Substitutions in a nanobody designed against a DUF3887 domain-containing protein

The starting design was a 126-residue nanobody modelled against a DUF3887 domain-containing protein from Mycobacteriaceae. All structures and outcomes were computed, and none was tested experimentally. Residues are numbered sequentially along each chain, not by an antibody scheme.

Target: MNTNPLPGAGELAGTVIADLAHGRWAEVSARFDDTMRDRLTDEGLAQAWAHIVGLAGAYESHGDTEAVRAGDFTTTNTPLSFEAGDFVARITFRDDRTVAGLYILDPLVAGSSSTSTTL

Starting design: EVQLVESGGGVVQPGGSLRLSCAASGFTVSKYFMYWYRQAAGIERELIASIYRGGIAEYVKSVKGRFTISRDNSENTMYLQMNSLRAEDTGLYYCAKQPRPKKEGKKKITKIPYYWGQGTLVTVSS

Predicted structure:
């Protein structure tokens, strides 16, 4: 079993976050695998990000990405700083560098093994 | 200094109600995300309710419709109204606050610390 994260996963996660923060929805969705593309449209991305900004205020920055191999996937967790508090971006990549998952989570949920509720 | 003090826990029969309080000092409750968590014996803490800017609230499925998070800004206090209590709601209930993120320079922030209260015990038993 390969235990190493996808090389460059942290840089990929940062690019996705920058595209979200700048409203480049099509660039975010262009990285999706087929399942994600079916589940989450550009309009859905825009609405989800607007909801986060409504909850937390303006996006400010992100922290360092942790990347962990999980079977055939690499899961990244990156802290996101907003005016009123923080979330964690959890972005899951396949080995072909496509996005298999995209969640914005409460940091305590992101740090536990329990089921999380996402946007 | 940030402090959170939970109160209002107790013993109640199934179907009963309790209101928990989280008295805050060292910050203004309306300016930050705040949370209620609970912990049953042998289980990790579980997020159950969040309150965000503008009073917008989110709940996990198991409590949605039964629990209501709110705050009183004049008392700097957050509340959790718990109705229709069930045995599975038994546990230690905590309120929590995130620190404000640092804006200056690059920092390695891989885990965001929280401020926690000491918890208040809720027992739902027949």
């Amino acid at each position: 079993m390969n235990t190493n994260p996808l090389p460059g996963a942290g840089e990929l996660a940062g690019t996705v976050i920058a595209d979200l923060a700048h409203g480049r929805w099509a660039e975010v969705s262009a990285r999706f695998d087929d399942t994600m593309r079916d589940r989450l449209t550009d309009e859905g991305l825009a609405q989800a990000w607007a909801h986060i900004v409504g909850l937390a205020g303006a996006y400010e920055s992100h922290g360092d990405t942790e990347a962990v191999r999980a079977g055939d996937f690499t899961t990244t967790n990156t802290p996101l700083s907003f005016e009123a508090g923080d979330f964690v971006a959890r972005i899951t990549f396949r080995d072909d560098r496509t996005v298999a998952g995209l969640y914005i989570l409460d940091p305590l949920v992101a740090g536990s093994s329990s089921t999380s509720t996402t946007l | 200094e940030v402090q959170l003090v939970e109160s209002g826990g107790g013993v109640v029969q199934p179907g009963g109600s309790l209101r928990l309080s989280c008295a805050a000092s060292g910050f203004t409750v309306s300016k930050y995300f705040m949370y209620w968590y609970r912990q049953a014996a042998g289980i990790e803490r579980e997020l159950i309710a969040s309150i965000y800017r503008g009073g917008i609230a989110e709940y996990v499925k198991s409590v949605k419709g039964r629990f209501t998070i709110s705050r009183d800004n004049s008392e700097n206090t957050m509340y959790l109204q718990m109705n229709s209590l069930r045995a599975e709601d038994t546990g230690l209930y905590y309120c929590a606050k995130q620190p404000r993120p640092k804006k200056e320079g690059k920092k390695k922030i891989t885990k965001i610390p929280y401020y926690w209260g000491q918890g208040t015990l809720v027992t739902v038993s027949s």

Binder Phe33, in CDR1, lay against target Leu55, Ala56, Ala84, Gly85 and Phe87. Tyr52, Arg53 and Ile56 of CDR2 gathered around target Leu55. CDR3 reached target Glu60, Glu83 and Asp86, while the framework met target Leu108 and Val109.

1. Computationally, the binder carrying F33I/Y52W/P101K bound less favorably than the starting design, which remained the working design. Binder Phe33 and Tyr52 had both touched target Leu55 and Phe87, and binder Pro101 had rested on target Asp86. The variant could not be placed reliably, and no single substitution could be blamed.

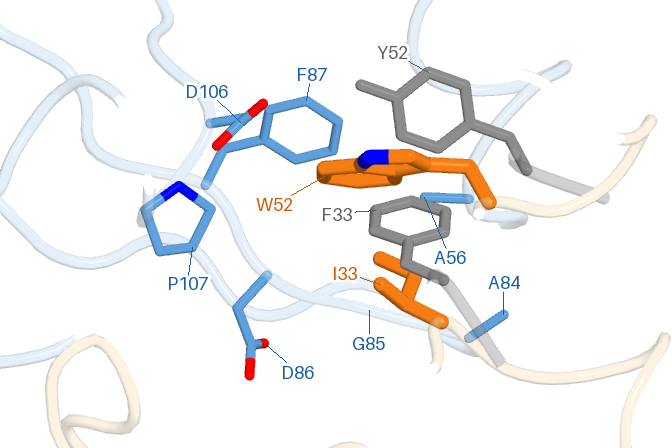
F33I and Y52W near target Ala84, Phe87 and Asp106, with old side chains in gray, new ones in orange and target residues in blue. Dashes in these pictures mark polar contacts in a single prediction; the text goes by what most predictions agree on, which may be fewer bonds.

2. I56T/K107P/K111G was predicted to make a far better binder, and this became the working design. In CDR3, Lys107 had only grazed target Asp64, whereas Pro107 lay against target His62, Gly63, Pro79 and Ser81. Binder Thr56 kept the contact with target Leu55, and binder position 111 had no stable partner before or after. The pose shifted, changing contacts elsewhere. A compact, rigid proline may have seated the loop, but its contribution was not isolated.

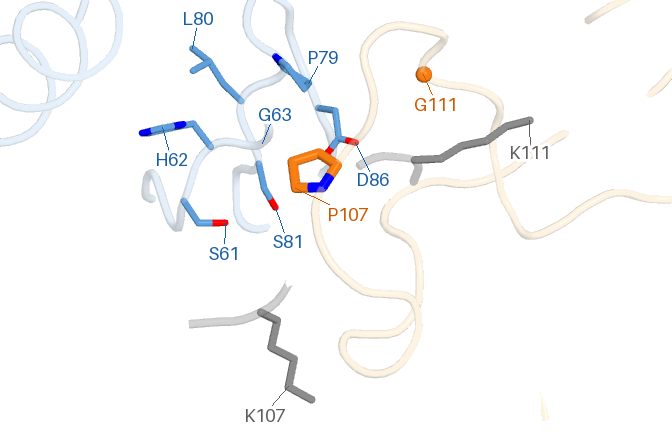
K107P and K111G with target His62, Gly63, Pro79 and Ser81, the old binder superimposed on the new pose.

3. The binder with Y52W was a much weaker predicted hit than the working design. Like tyrosine, tryptophan touched target Leu55 and Phe87 and hydrogen-bonded to target Asp106. However, target Leu55 lost its backbone hydrogen bond with binder Arg53 and its contact with binder Thr56, while gaining a contact with binder Phe33. The larger ring may have displaced neighboring parts of CDR2.

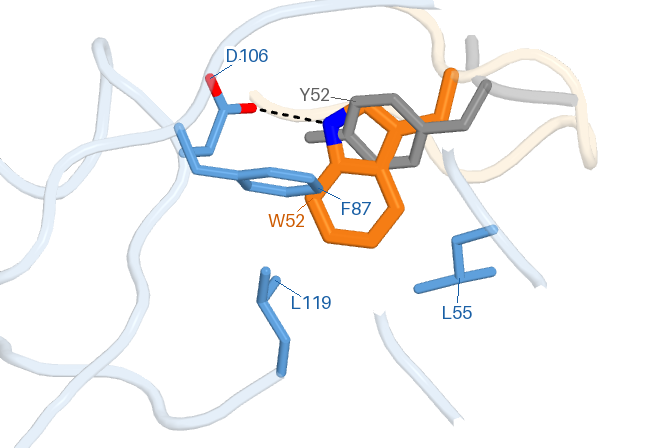
Y52W beside target Leu55, Phe87 and Asp106.

4. In the P99K variant, the modelled interaction with the target was strengthened, and the substitution was kept. Pro99 of CDR3 had only skimmed target residues 83 to 85. Lysine formed a salt bridge with target Glu60, hydrogen-bonded to target Ser81 and the Phe82 backbone, and lay along target Ala84 and Gly85. Binder Gln98 and Arg100 also gained hydrogen bonds. A long, positively charged side chain appeared to suit this acidic patch.

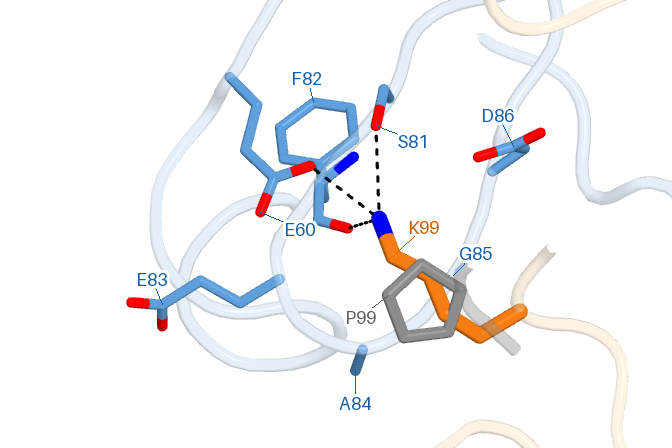
P99K beside target Glu60, Ser81 and Phe82.

5. The predicted effect of K99Y was weaker binding than in the working design. Tyrosine touched target Glu83 and Ala84 but made neither the salt bridge nor the hydrogen bonds of lysine. This suggested that the charged amino group mattered more than bulk.

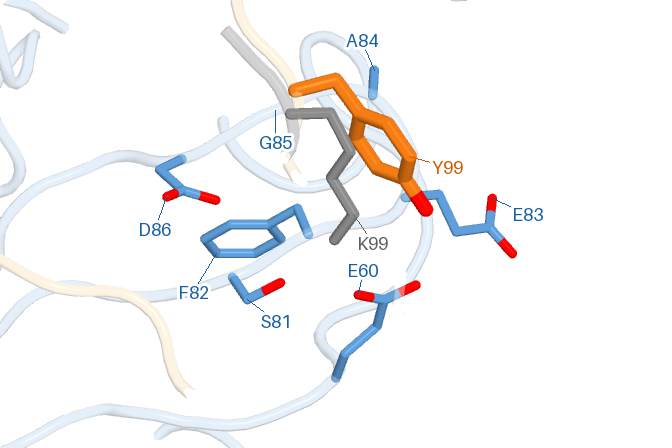
K99Y beside target Glu60, Glu83 and Ala84.

6. Computationally, the binder carrying F33V/P107K/P113E bound far less favorably than the working design. Binder Phe33 had covered target Ala56, Ala84, Gly85 and Phe87, and binder Pro107 the patch around target His62 and Pro79. Binder Pro113 had made no lasting contact. No dependable pose emerged, so the loss could not be divided among the substitutions.

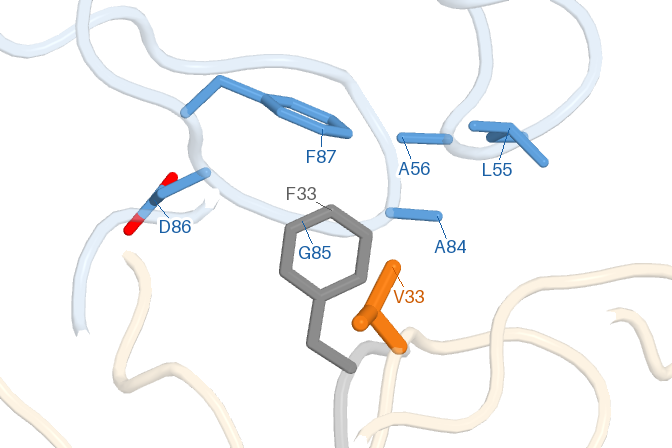
F33V near target Ala56, Ala84 and Phe87.

7. F33V alone was expected to make a far poorer binder than the working design. Valine retained the backbone hydrogen bond with target Ala84 but none of the ring's packing, and binder Gln98 lost its hold on target Asp86. This substitution was thus enough for a large predicted loss, probably because valine was too short to cover the largely nonpolar patch.

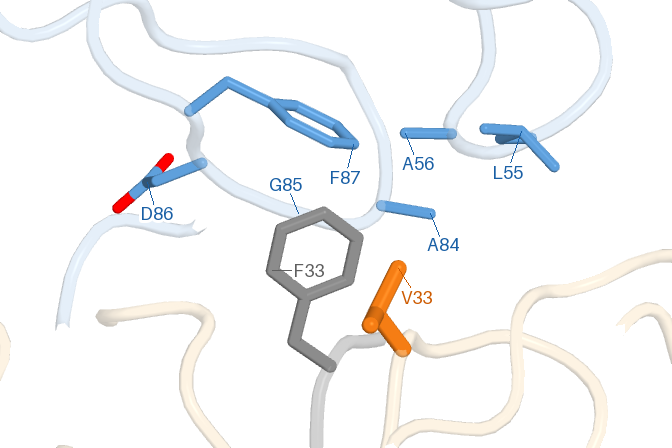
F33V with target Ala56, Ala84, Asp86 and Phe87.

8. The binder with K31R was predicted to be a hit comparable to the working design, which stayed unchanged. Both side chains at this CDR1 position only brushed target Ala84, consistent with a charge-preserving exchange at the interface edge.

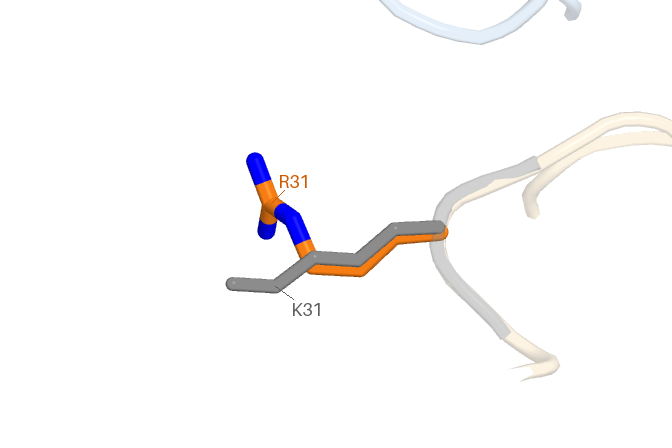
K31R, with no target residue near enough to be drawn.

9. In the Y52W variant, now made with binder Lys99 present, the modelled interaction was greatly weakened relative to the working design. Tryptophan added contact with target Phe87 but lost the hydrogen bond to target Asp106. As in design 3, target Leu55 lost its backbone bond with binder Arg53 and its contact with binder Thr56, making a disturbed CDR2 the more consistent explanation.

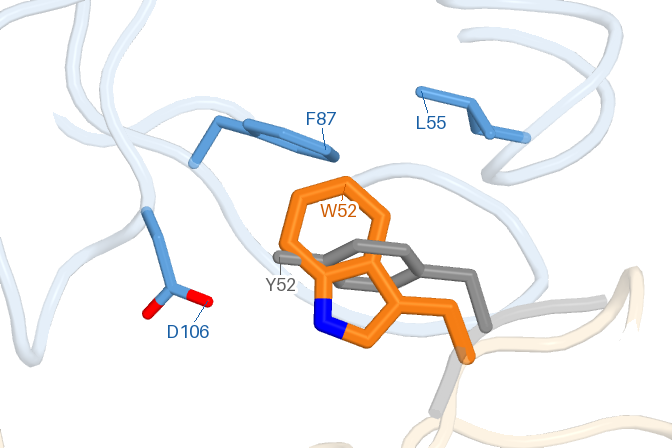
Y52W with target Leu55, Phe87 and Asp106.

10. The expected effect of Q98E was much weaker binding than in the working design. Gln98 of CDR3 had lain against target Asp86 and hydrogen-bonded to its backbone. Glutamate lacks the amide donor and would bring a negative charge near that aspartate, although the variant's placement was too uncertain to confirm this explanation.

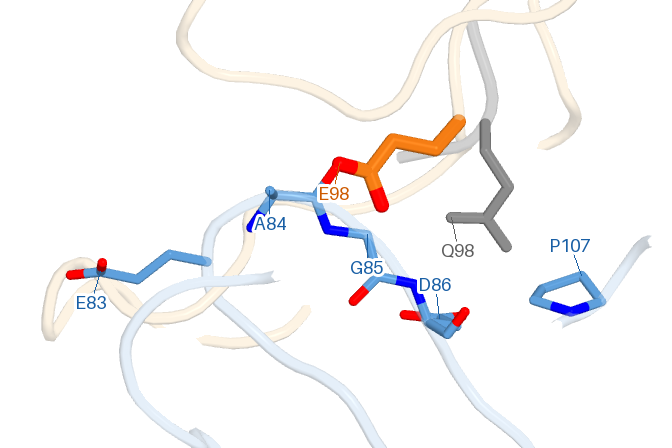
Q98E near target Glu83, Gly85 and Asp86, the variant superimposed on the earlier pose.

11. Computationally, the binder carrying Y32L/S50D/R100I bound far less favorably than the working design. Binder Tyr32 had touched target Ala84, binder Ser50 had grazed target Asp106 and Leu108, and binder Arg100 had bonded to target Ser81 and Asp86. Making the binder more negative beside these aspartates may have been costly, but with no reliable pose and simultaneous substitutions, the cause remained open.

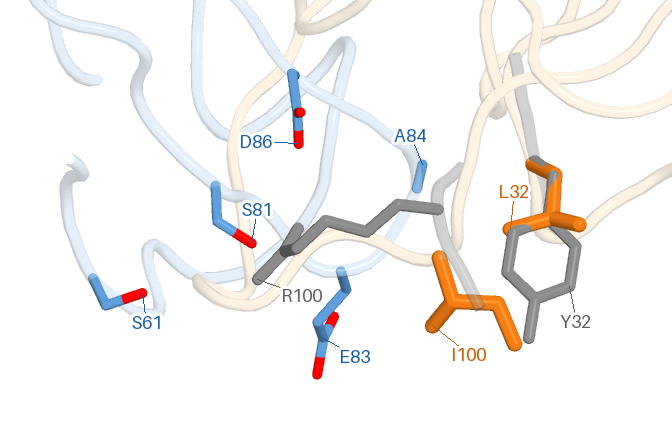
R100I and Y32L near target Ser81, Ala84 and Asp86, the variant superimposed on the earlier pose.

12. I109Q was predicted to make a poorer binder than the working design. Ile109 of CDR3 had rested on target Glu66, Asn77 and Pro79, of which glutamine reached only Glu66. The salt bridge between binder Lys106 and target Asp64 also disappeared, suggesting that the branched nonpolar side chain had helped anchor this stretch of loop.

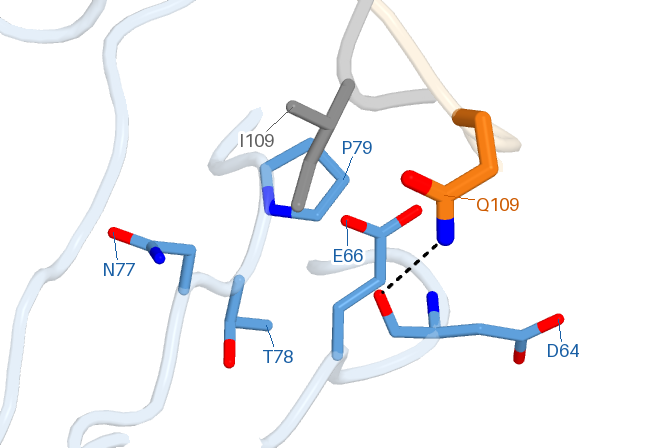
I109Q beside target Glu66, Asn77 and Pro79.

13. The binder with P101R was a stronger predicted hit and became the working design. Neither residue at this CDR3 position held a stable contact with the target. Binder Pro107 gained contact with target Asp86, but the contacts did not clearly explain the improvement. Altered loop flexibility or added positive charge near an acidic surface may have contributed.

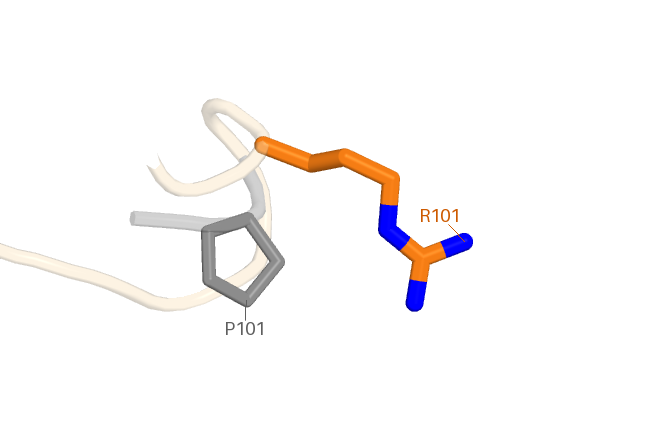
P101R, with no target residue near enough to be drawn.

14. In the R100L variant, the modelled interaction was weakened relative to the working design. Arginine had provided a hydrogen bond to target Ser81 and a salt bridge with target Asp86, whereas leucine found no lasting partner. Binder Lys99 gained a bridge to that aspartate and binder Gln98 reached target Leu108, apparently without compensating.

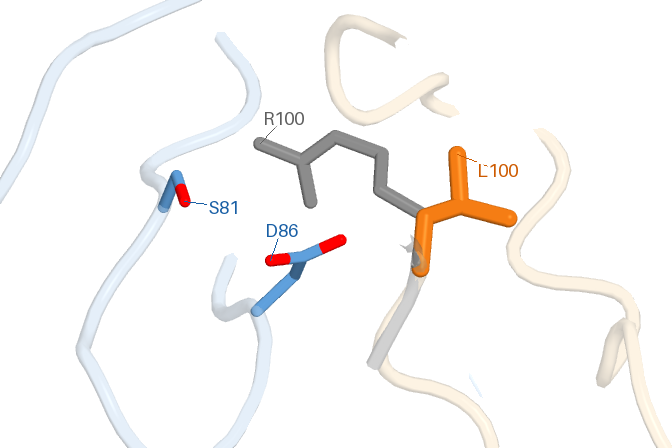
R100L beside target Ser81 and Asp86.

15. The computed effect of Y52N was much weaker binding than in the working design. Asparagine scarcely reached target Leu55 and lost tyrosine's packing and hydrogen bond with target Asp106. The pose shifted: binder Ser50 and Arg53 gained hydrogen bonds, but binder Tyr35 lost its contacts with target Asp106 and Leu108. Together with the tryptophan designs, this suggested a site closely matched to tyrosine's size.

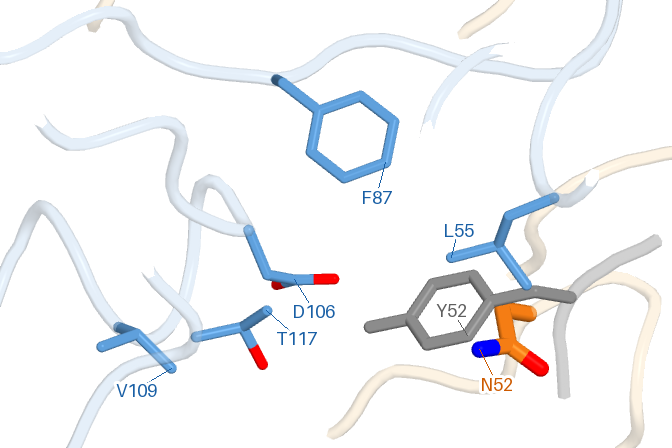
Y52N near target Leu55, Phe87 and Asp106.

16. Computationally, the binder carrying Y52I/E58Y/K99H bound far less favorably than the working design. The substitutions removed the tyrosine spanning target Leu55 and Asp106 and the lysine paired with target Glu60. Binder Glu58 had made only marginal contact with target Val109. The variant had no well-defined pose, and the individual effects could not be separated.

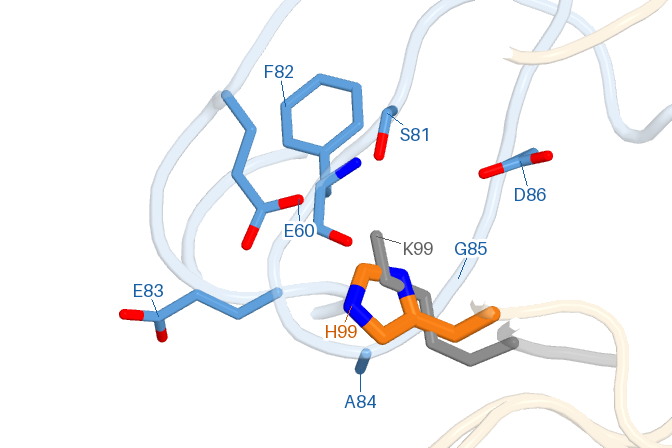
K99H near target Glu60, Ser81 and Phe82.

Design 13 was the best overall. It carried I56T/P99K/P101R/K107P/K111G, had a confidently modelled interface and was predicted to bind far better than the starting design.

Final design: EVQLVESGGGVVQPGGSLRLSCAASGFTVSKYFMYWYRQAAGIERELIASIYRGGTAEYVKSVKGRFTISRDNSENTMYLQMNSLRAEDTGLYYCAKQKRRKKEGKPKITGIPYYWGQGTLVTVSS

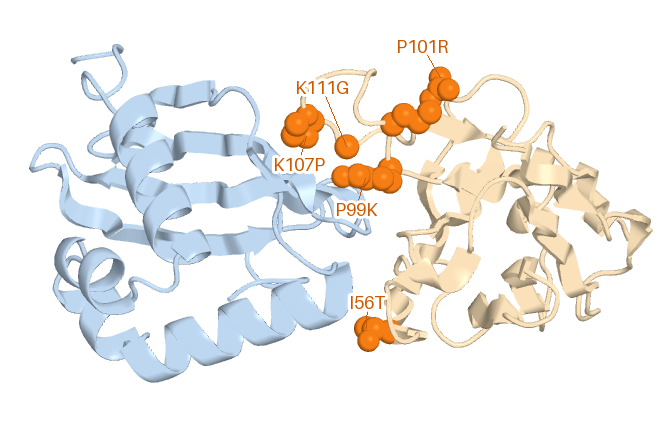
The final complex, with the target in pale blue, the binder in pale orange and side chains that differ from the start as orange spheres.

The predictions favored aromatic side chains of the right size at two binder positions: Phe33 over target Ala56, Ala84 and Phe87, and Tyr52 between target Leu55 and Asp106. In CDR3 they favored hydrogen-bond donors and positive charge, with neutral Gln98 at the target Asp86 backbone, Lys99 at target Glu60 and Arg100 at target Ser81 and Asp86. Binder Arg101 helped without a direct partner. Nonpolar binder Ile109 suited the surface around target Pro79, which binder Pro107 also covered, although that proline was never tested alone. The changes to avoid in the binder were shrinking Phe33, making Tyr52 larger or smaller, placing an acid at position 98, removing the charge at 99 or 100, and exchanging Ile109 for a polar side chain such as glutamine.